# Minibinder variants against an AbrB/MazE/SpoVT family protein

The target is an AbrB/MazE/SpoVT family DNA-binding domain-containing protein from Paraburkholderia.

Target sequence: MNPLACCKKPLSVQRKGDMGITQAELAKGLLTRPRVAIFMGPLRSWQMELTADEKVLAVETQRGHPKTWRVLDDAIAFACEHCKDAEEIRIRFKDREFVAGNIR

Starting binder sequence: QPPYYLRLKKGKTINFKYAAKNDRPFIQMKEKDGKEYLRFYARNKKNPKKDYIDIYYDDEKDALYFPDSTEEEVEELLQ

Predicted complex (target, then binder):
Amino acid sequence: MNPLACCKKPLSVQRKGDMGITQAELAKGLLTRPRVAIFMGPLRSWQMELTADEKVLAVETQRGHPKTWRVLDDAIAFACEHCKDAEEIRIRFKDREFVAGNIR
Amino acid sequence: QPPYYLRLKKGKTINFKYAAKNDRPFIQMKEKDGKEYLRFYARNKKNPKKDYIDIYYDDEKDALYFPDSTEEEVEELLQ
């Protein structure tokens, strides 16, 4: 359980699972060279996780729910626009991972 | 020729080149006959008139399956 702004108080806000990050927080430059993973969640929608500094952060809405995309390419576009310094973008499909990178 | 099957160990990452038409990867998930697949867009020196490959997963063979691509076309895009 991560503390909030309170330096010694118990948590006043409950968190579940891994930490989350919003688009607004990404805009603040809080992550450096994240690794991006895009994967299929429930209801045939894509979700995104960012790994930086050995922490895994789910990309979330402001209300703390996973941000979802119905179209894979929209998720890729989001990663490219908001994680421009991303170390890599991986797509999980059928228990396989694909690295989408520059032409080599 | 087609179809081409590529067996990889479970958990291995597959690294494909892409054509940077918009300075980013372009990949779609599609469905045909009830089977989901990825269409991966990239220029291909082995077939310059076709700028994508279609990637399926074959559960029985535990392999990637490329119904409309040759081995040369697929291998050209692998790293």

Nothing here is measured experimentally; both the structures and the effects on binding are computed.

## Binder loops and neighboring strands

Design 1 makes two replacements in the starting binder, our first baseline: Y18I in a loop and M29V on strand 3. It is predicted to bind worse. In the baseline, Y18 lies against target A100, G101 and N102, while M29 meets target M40, W46 and F93. The variant has no reliable modelled pose, so contacts cannot tell us which replacement is responsible.

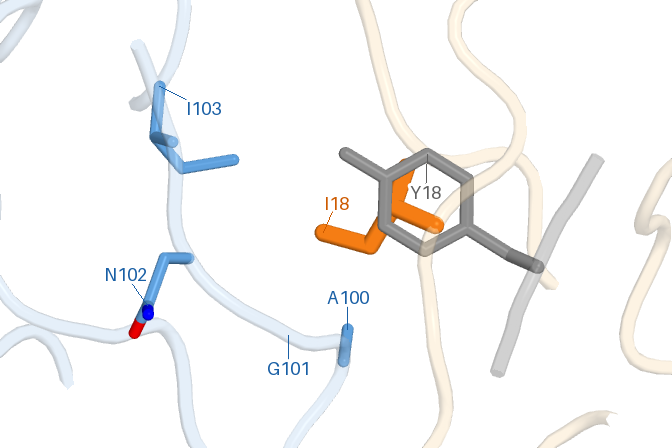
Binder Y18I, with the old side chain in gray, the new one in orange, and target A100, G101, N102 and I103 in blue. These views use one predicted model apiece and draw its polar contacts as dashes; the text follows the consensus of the predictions, so the two can differ.

Design 2 carries the loop replacement P25V, and predicted binding is weaker. The proline rests on target I76 and A100. Valine is also nonpolar but lacks the ring that restrains the backbone, so loop shape may matter, though the variant's placement is too uncertain to check.

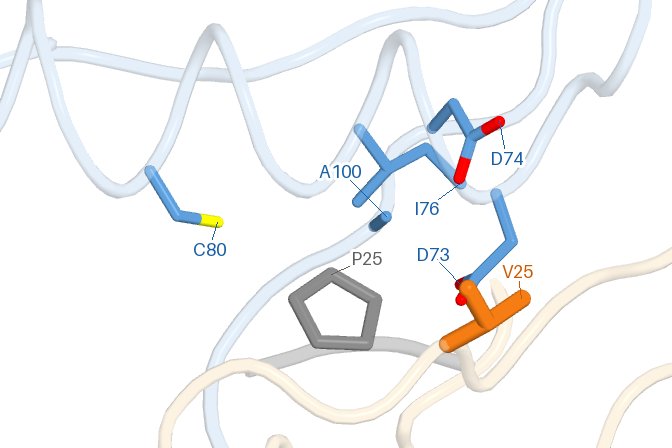
Binder P25V, laid onto the baseline pose near target D73, I76, C80 and A100.

Design 3, with T13E on strand 2, underperforms in silico. T13 hydrogen-bonds to target R90 and sits against target R90, E97 and V99. Glutamate forms a salt bridge with that arginine but keeps only the V99 packing, and binder N15 loses its own contact with that valine. A negative charge close to target E97 may offset the new ion pair.

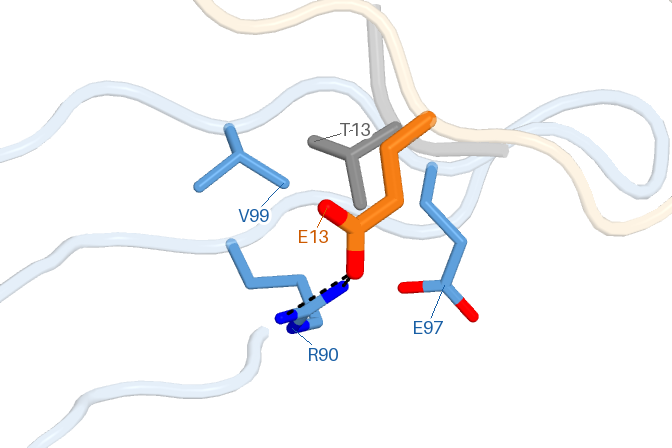
Binder T13E beside target R90, E97 and V99.

Design 4 combines E36R on strand 4 with Q79F at the C terminus and is predicted to bind far worse. E36 forms salt bridges with target R44 and K94 and touches target F93, whereas Q79 has no lasting contact. No dependable pose emerges. Repulsion between the new arginine and the basic target residues is plausible, but Q79F cannot be excluded.

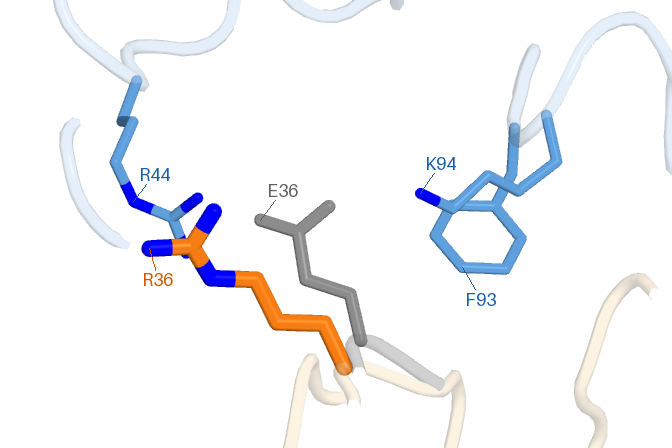
Binder E36R, superimposed on the baseline pose with target R44, F93 and K94.

Design 5 pairs L8I in a loop with L38F on strand 4, and its predicted binding is weaker. I8 settles against target R96, which L8 only grazes. F38 keeps the leucine's contacts with target F93 and F98 and also reaches target L72. Elsewhere, binder Q28 gains a hydrogen bond to target D73 while binder R24 loses its salt bridge there. The contacts do not clearly explain the decline.

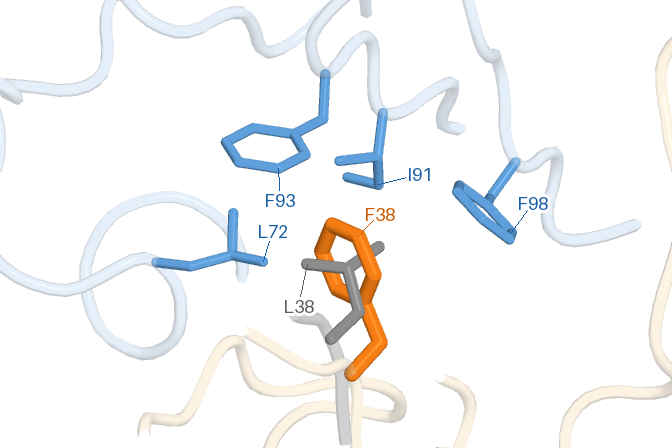
Binder L38F among target L72, I91, F93 and F98.

Design 6 tries P25K and underperforms badly in silico. A flexible, charged chain replaces the compact ring lying on target I76 and A100. That nonpolar surface probably offers little compensation for stripping water from lysine, although there is no trustworthy pose to confirm it.

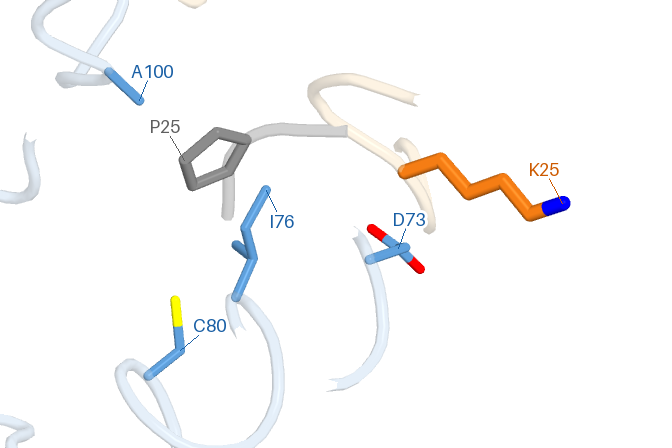
Binder P25K, overlaid on the baseline pose beside target D73, I76, C80 and A100.

## The binder sheet facing target F93 to F98

Design 7 introduces Y57F on strand 5 and is predicted to bind far better. Y57 lies along target K94 and R96; phenylalanine keeps both contacts and adds target F93 and F98. Binder G11 and K12 also gain backbone hydrogen bonds to target D95 and E97, although the R24 salt bridge is lost. The likely advantage is that no polar hydroxyl has to be accommodated beside the aromatic patch. This design becomes the baseline.

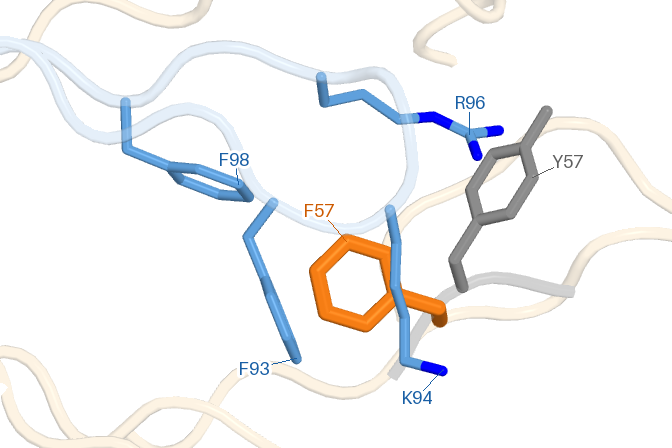
Binder Y57F with target F93, K94, R96 and F98.

Design 8 makes I14L on strand 2 together with the reversal F57Y. Predicted binding is much weaker. L14 preserves the isoleucine's backbone hydrogen bonds to target E97 and V99 and its contact with target F98. Y57 hydrogen-bonds to target R96 but gives up both aromatic partners. Given design 7, the restored hydroxyl is the main suspect.

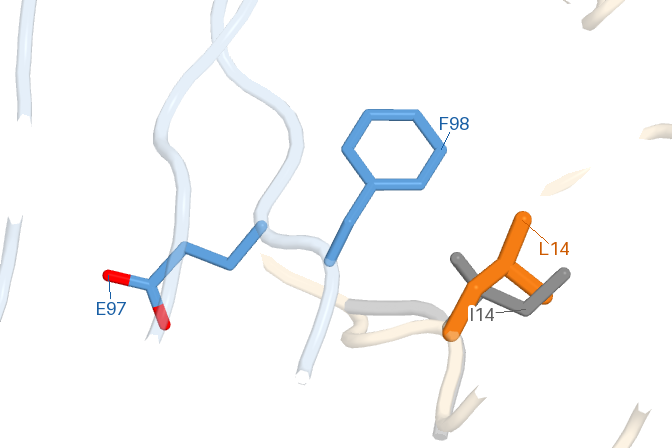
Binder I14L next to target E97 and F98.

Design 9, with K12N on strand 2 and F57L, is predicted to bind about as well as the baseline, which stays in place. N12 retains the backbone hydrogen bond to target E97, an interaction that needs no particular side chain. L57 touches target K94 and R96 but neither phenylalanine. Tyrosine has those same partners, which suggests that nonpolar character counts for more here than the extra aromatic contacts.

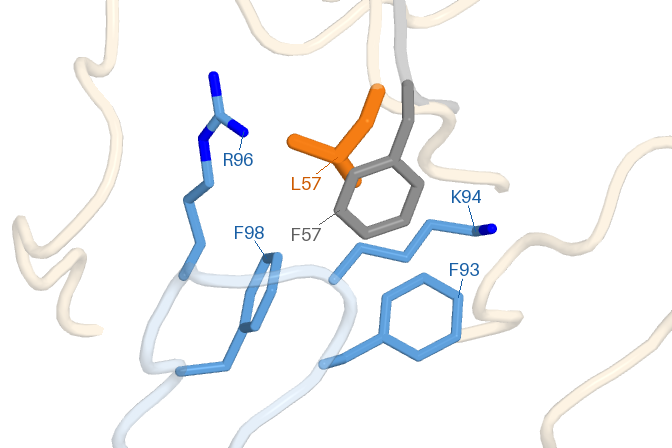
Binder F57L against target F93, K94, R96 and F98.

Design 10 brings together I14Y and F57I, and it underperforms in silico. I57 keeps all the phenylalanine's partners. Y14, however, loses steady contact with the target, including the backbone bonds to E97 and V99. The pose shifts, and binder L8 and G11 lose their backbone bonds too. Tyrosine may be too bulky for the paired strands, though neither replacement is tested alone.

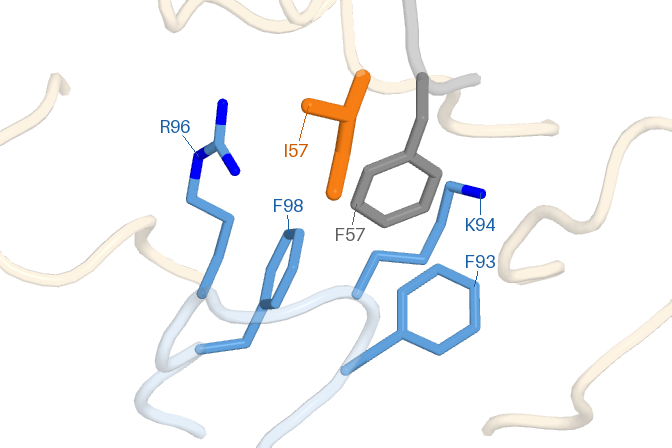
Binder F57I facing target F93, K94, R96 and F98.

Design 11 couples the loop replacement K21D with L38R and is predicted to bind much worse. In the baseline, K21 touches target R104, and L38 sits on target F93 and F98. The variant cannot be placed with confidence. Burying a charge against those rings would probably be costly, but the charge reversal at position 21 may contribute.

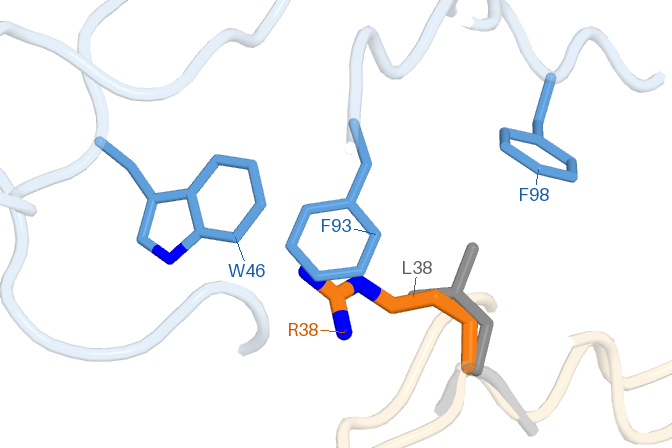
Binder L38R near target W46, F93 and F98.

## Around the target's aromatic patch and helix

Design 12 carries P25W and M29V; predicted binding is essentially unchanged, and neither is kept. W25 only brushes target D73, where proline contacts both D73 and I76. V29 still reaches target W46 and F93, as methionine does, and binder I27 gains target L72. Proline is therefore dispensable in this setting, although the contacts do not explain why tryptophan is tolerated here when valine and lysine fare poorly in the starting binder.

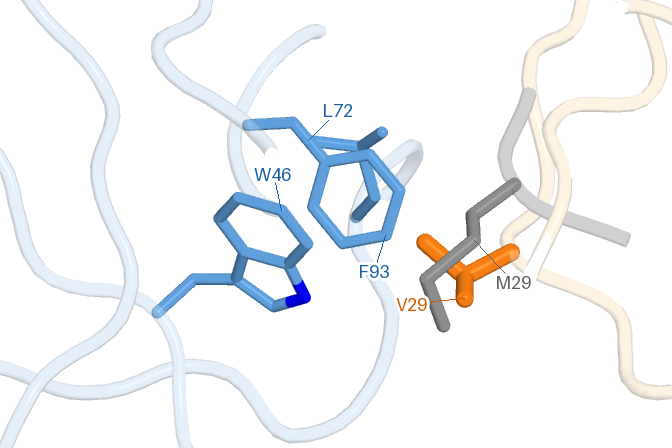
Binder M29V beside target W46, L72 and F93.

Design 13 makes E36S alone and performs on a par with the baseline in silico. Serine keeps the contact with target F93 but forfeits the salt bridges to target R44 and K94, while binder R24 regains its bridge to target D73. The glutamate's ion pairs seem either modest in value or readily compensated. The baseline retains E36.

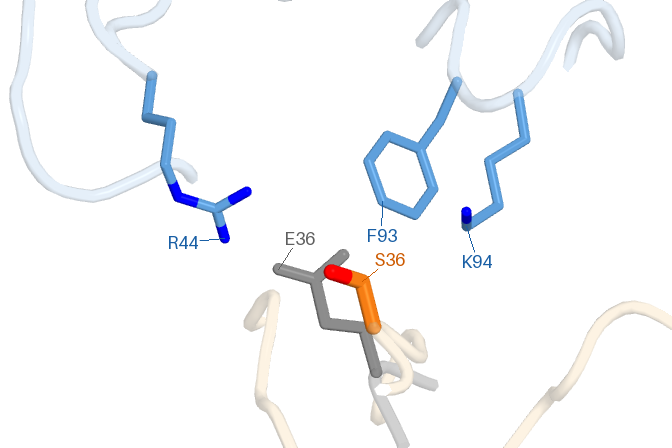
Binder E36S with target R44, F93 and K94.

Design 14 isolates F57L, and predicted binding stays about the same. Leucine again touches target K94 and R96 without reaching F93 or F98, while binder N15 and Y18 pick up contacts along target V99 to G101. This supports the idea that position 57 needs a hydrophobic side chain but can do without a ring. F57 stays.

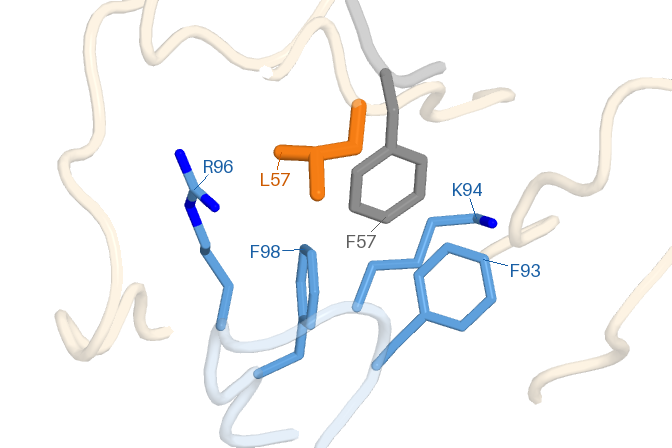
The single binder replacement F57L near target F93, K94, R96 and F98.

Design 15 combines K9R in a loop with L38V and is predicted to bind far worse. K9 only skims target R96, whereas L38 lies directly on target F93 and F98. Valine is shorter and branches closer to the backbone, so it may leave that patch poorly covered. With two replacements and no reliable pose, this remains an inference.

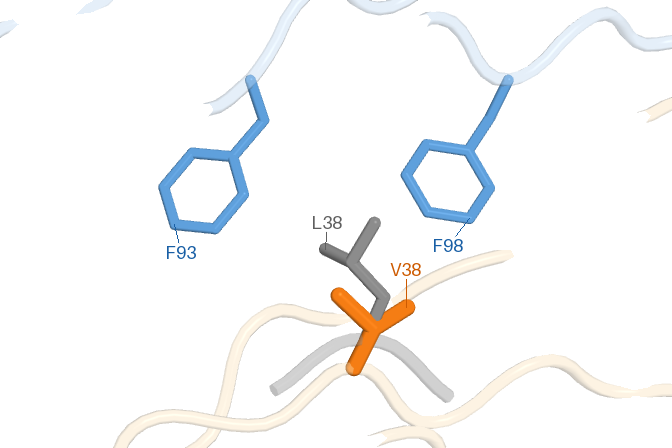
Binder L38V opposite target F93 and F98.

Design 16, with Y18I and the strand 3 replacement F26R, outperforms the baseline in silico. Y18 has only a glancing contact with target G101, but I18 nestles against target A100 and I103. R26 abandons the phenylalanine's contacts with target I76, I89, A100 and I103 and just grazes target D73. Binder R24 recovers its salt bridge to that aspartate, and binder F16 gains target V99.

Isoleucine may be taking over part of the vacated nonpolar surface while arginine adds positive charge near an acidic residue. The credit belongs to the pair, and both join Y57F in the new baseline.

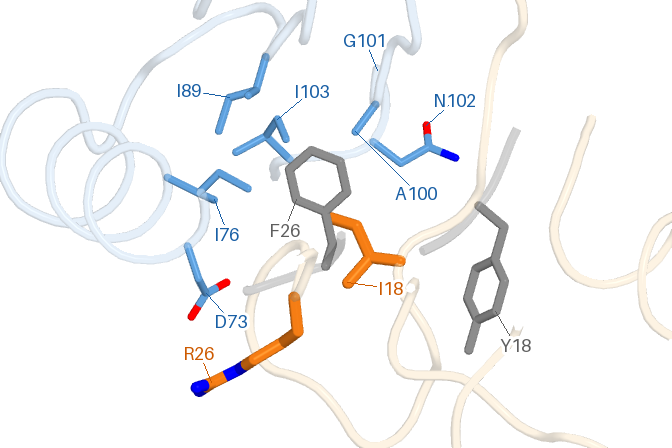
Binder F26R and Y18I, with target D73, I76, I89 and A100 through I103.

## Along the target's edge strand and its flanks

Design 17 introduces F57D, and predicted binding is far weaker. Aspartate still touches target K94 and forms a salt bridge with target R96, but it leaves target F93 and F98. Binder D59 meanwhile loses its own bridge to that arginine. One ion pair merely replaces another, apparently at the price of putting a charge in a hydrophobic site.

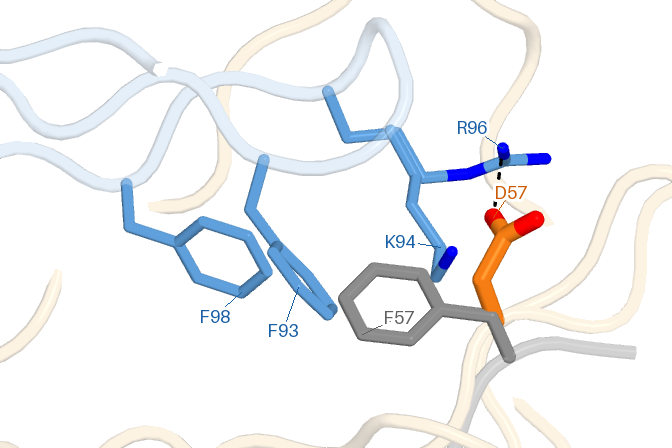
Binder F57D among target F93, K94, R96 and F98.

Design 18 makes two loop replacements, K10W and R24I, and underperforms by a wide margin in silico. W10 loses the lysine's contact with target D95. I24 keeps target C80 but loses target A77 and the salt bridge to D73. The backbone hydrogen bonds from binder L8, G11 and K12 also disappear. Both the strand pairing and the helix contact suffer, so either replacement could be responsible.

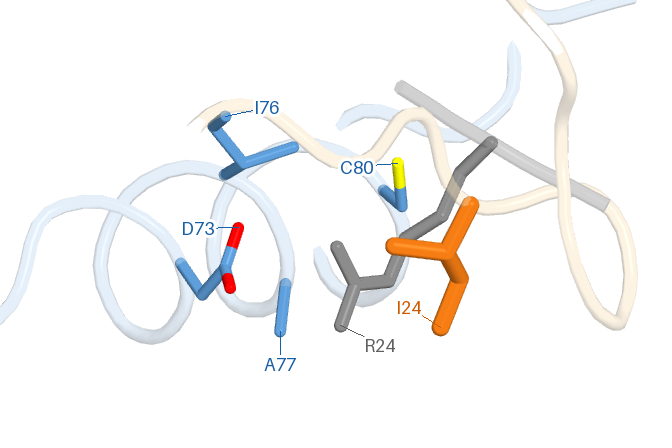
Binder R24I beside target D73, I76, A77 and C80.

Design 19 pairs K10N with F16W on strand 2 and is predicted to bind much worse. F16 lies across target F98, V99 and A100 and shares a backbone hydrogen bond with the valine, while K10 touches target D95. Neither new residue holds a steady contact, the binder shifts, and its L8 and G11 backbone bonds break. The larger indole may not fit beside the paired strands, though K10N could also unsettle them.

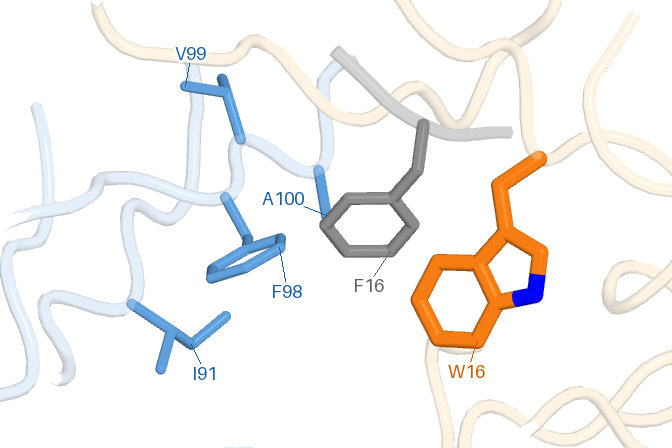
Binder F16W near target I91, F98, V99 and A100.

## The interface as a whole

The best design overall is design 16, which carries Y18I, F26R and Y57F. It is predicted to bind far better than the starting binder, and its interface is modelled with confidence.

Final binder sequence: QPPYYLRLKKGKTINFKIAAKNDRPRIQMKEKDGKEYLRFYARNKKNPKKDYIDIYFDDEKDALYFPDSTEEEVEELLQ

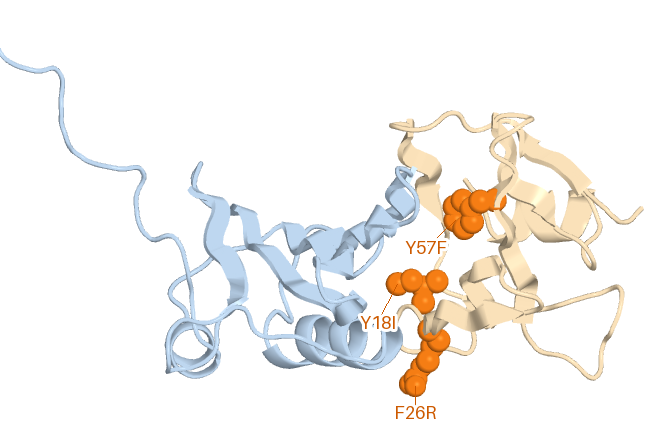
The final complex, with the target in pale blue, the binder in pale orange, and binder I18, R26 and F57 as orange spheres.

The predictions favor a binder that pairs its backbone with target D95 to V99, here through G11, K12, I14 and F16, with help from L8. Threonine suits binder position 13 better than glutamate. Larger aromatics at 14 or 16 and replacements of K10 accompany disrupted pairing, though only in designs with two changes.

Over target F93 and F98, they favor nonpolar side chains. The clearest case is binder position 57, where phenylalanine or leucine serves well and tyrosine or aspartate is best avoided. Leucine is the safest choice at 38, since every design replacing it does worse, albeit always alongside another replacement. Nearby, binder M29 covers target M40, W46 and F93.

Toward the target helix, the favored arrangement has binder I27 on target L72 and I76 and binder R24 bridging to target D73, with the I18 and R26 pair alongside. Proline is a sound choice at binder position 25, where valine and especially lysine are disfavored. Position 36 accepts glutamate or serine, while arginine is suspect. Adding a salt bridge at the expense of packing, as at binder positions 13 and 57, weakens predicted binding.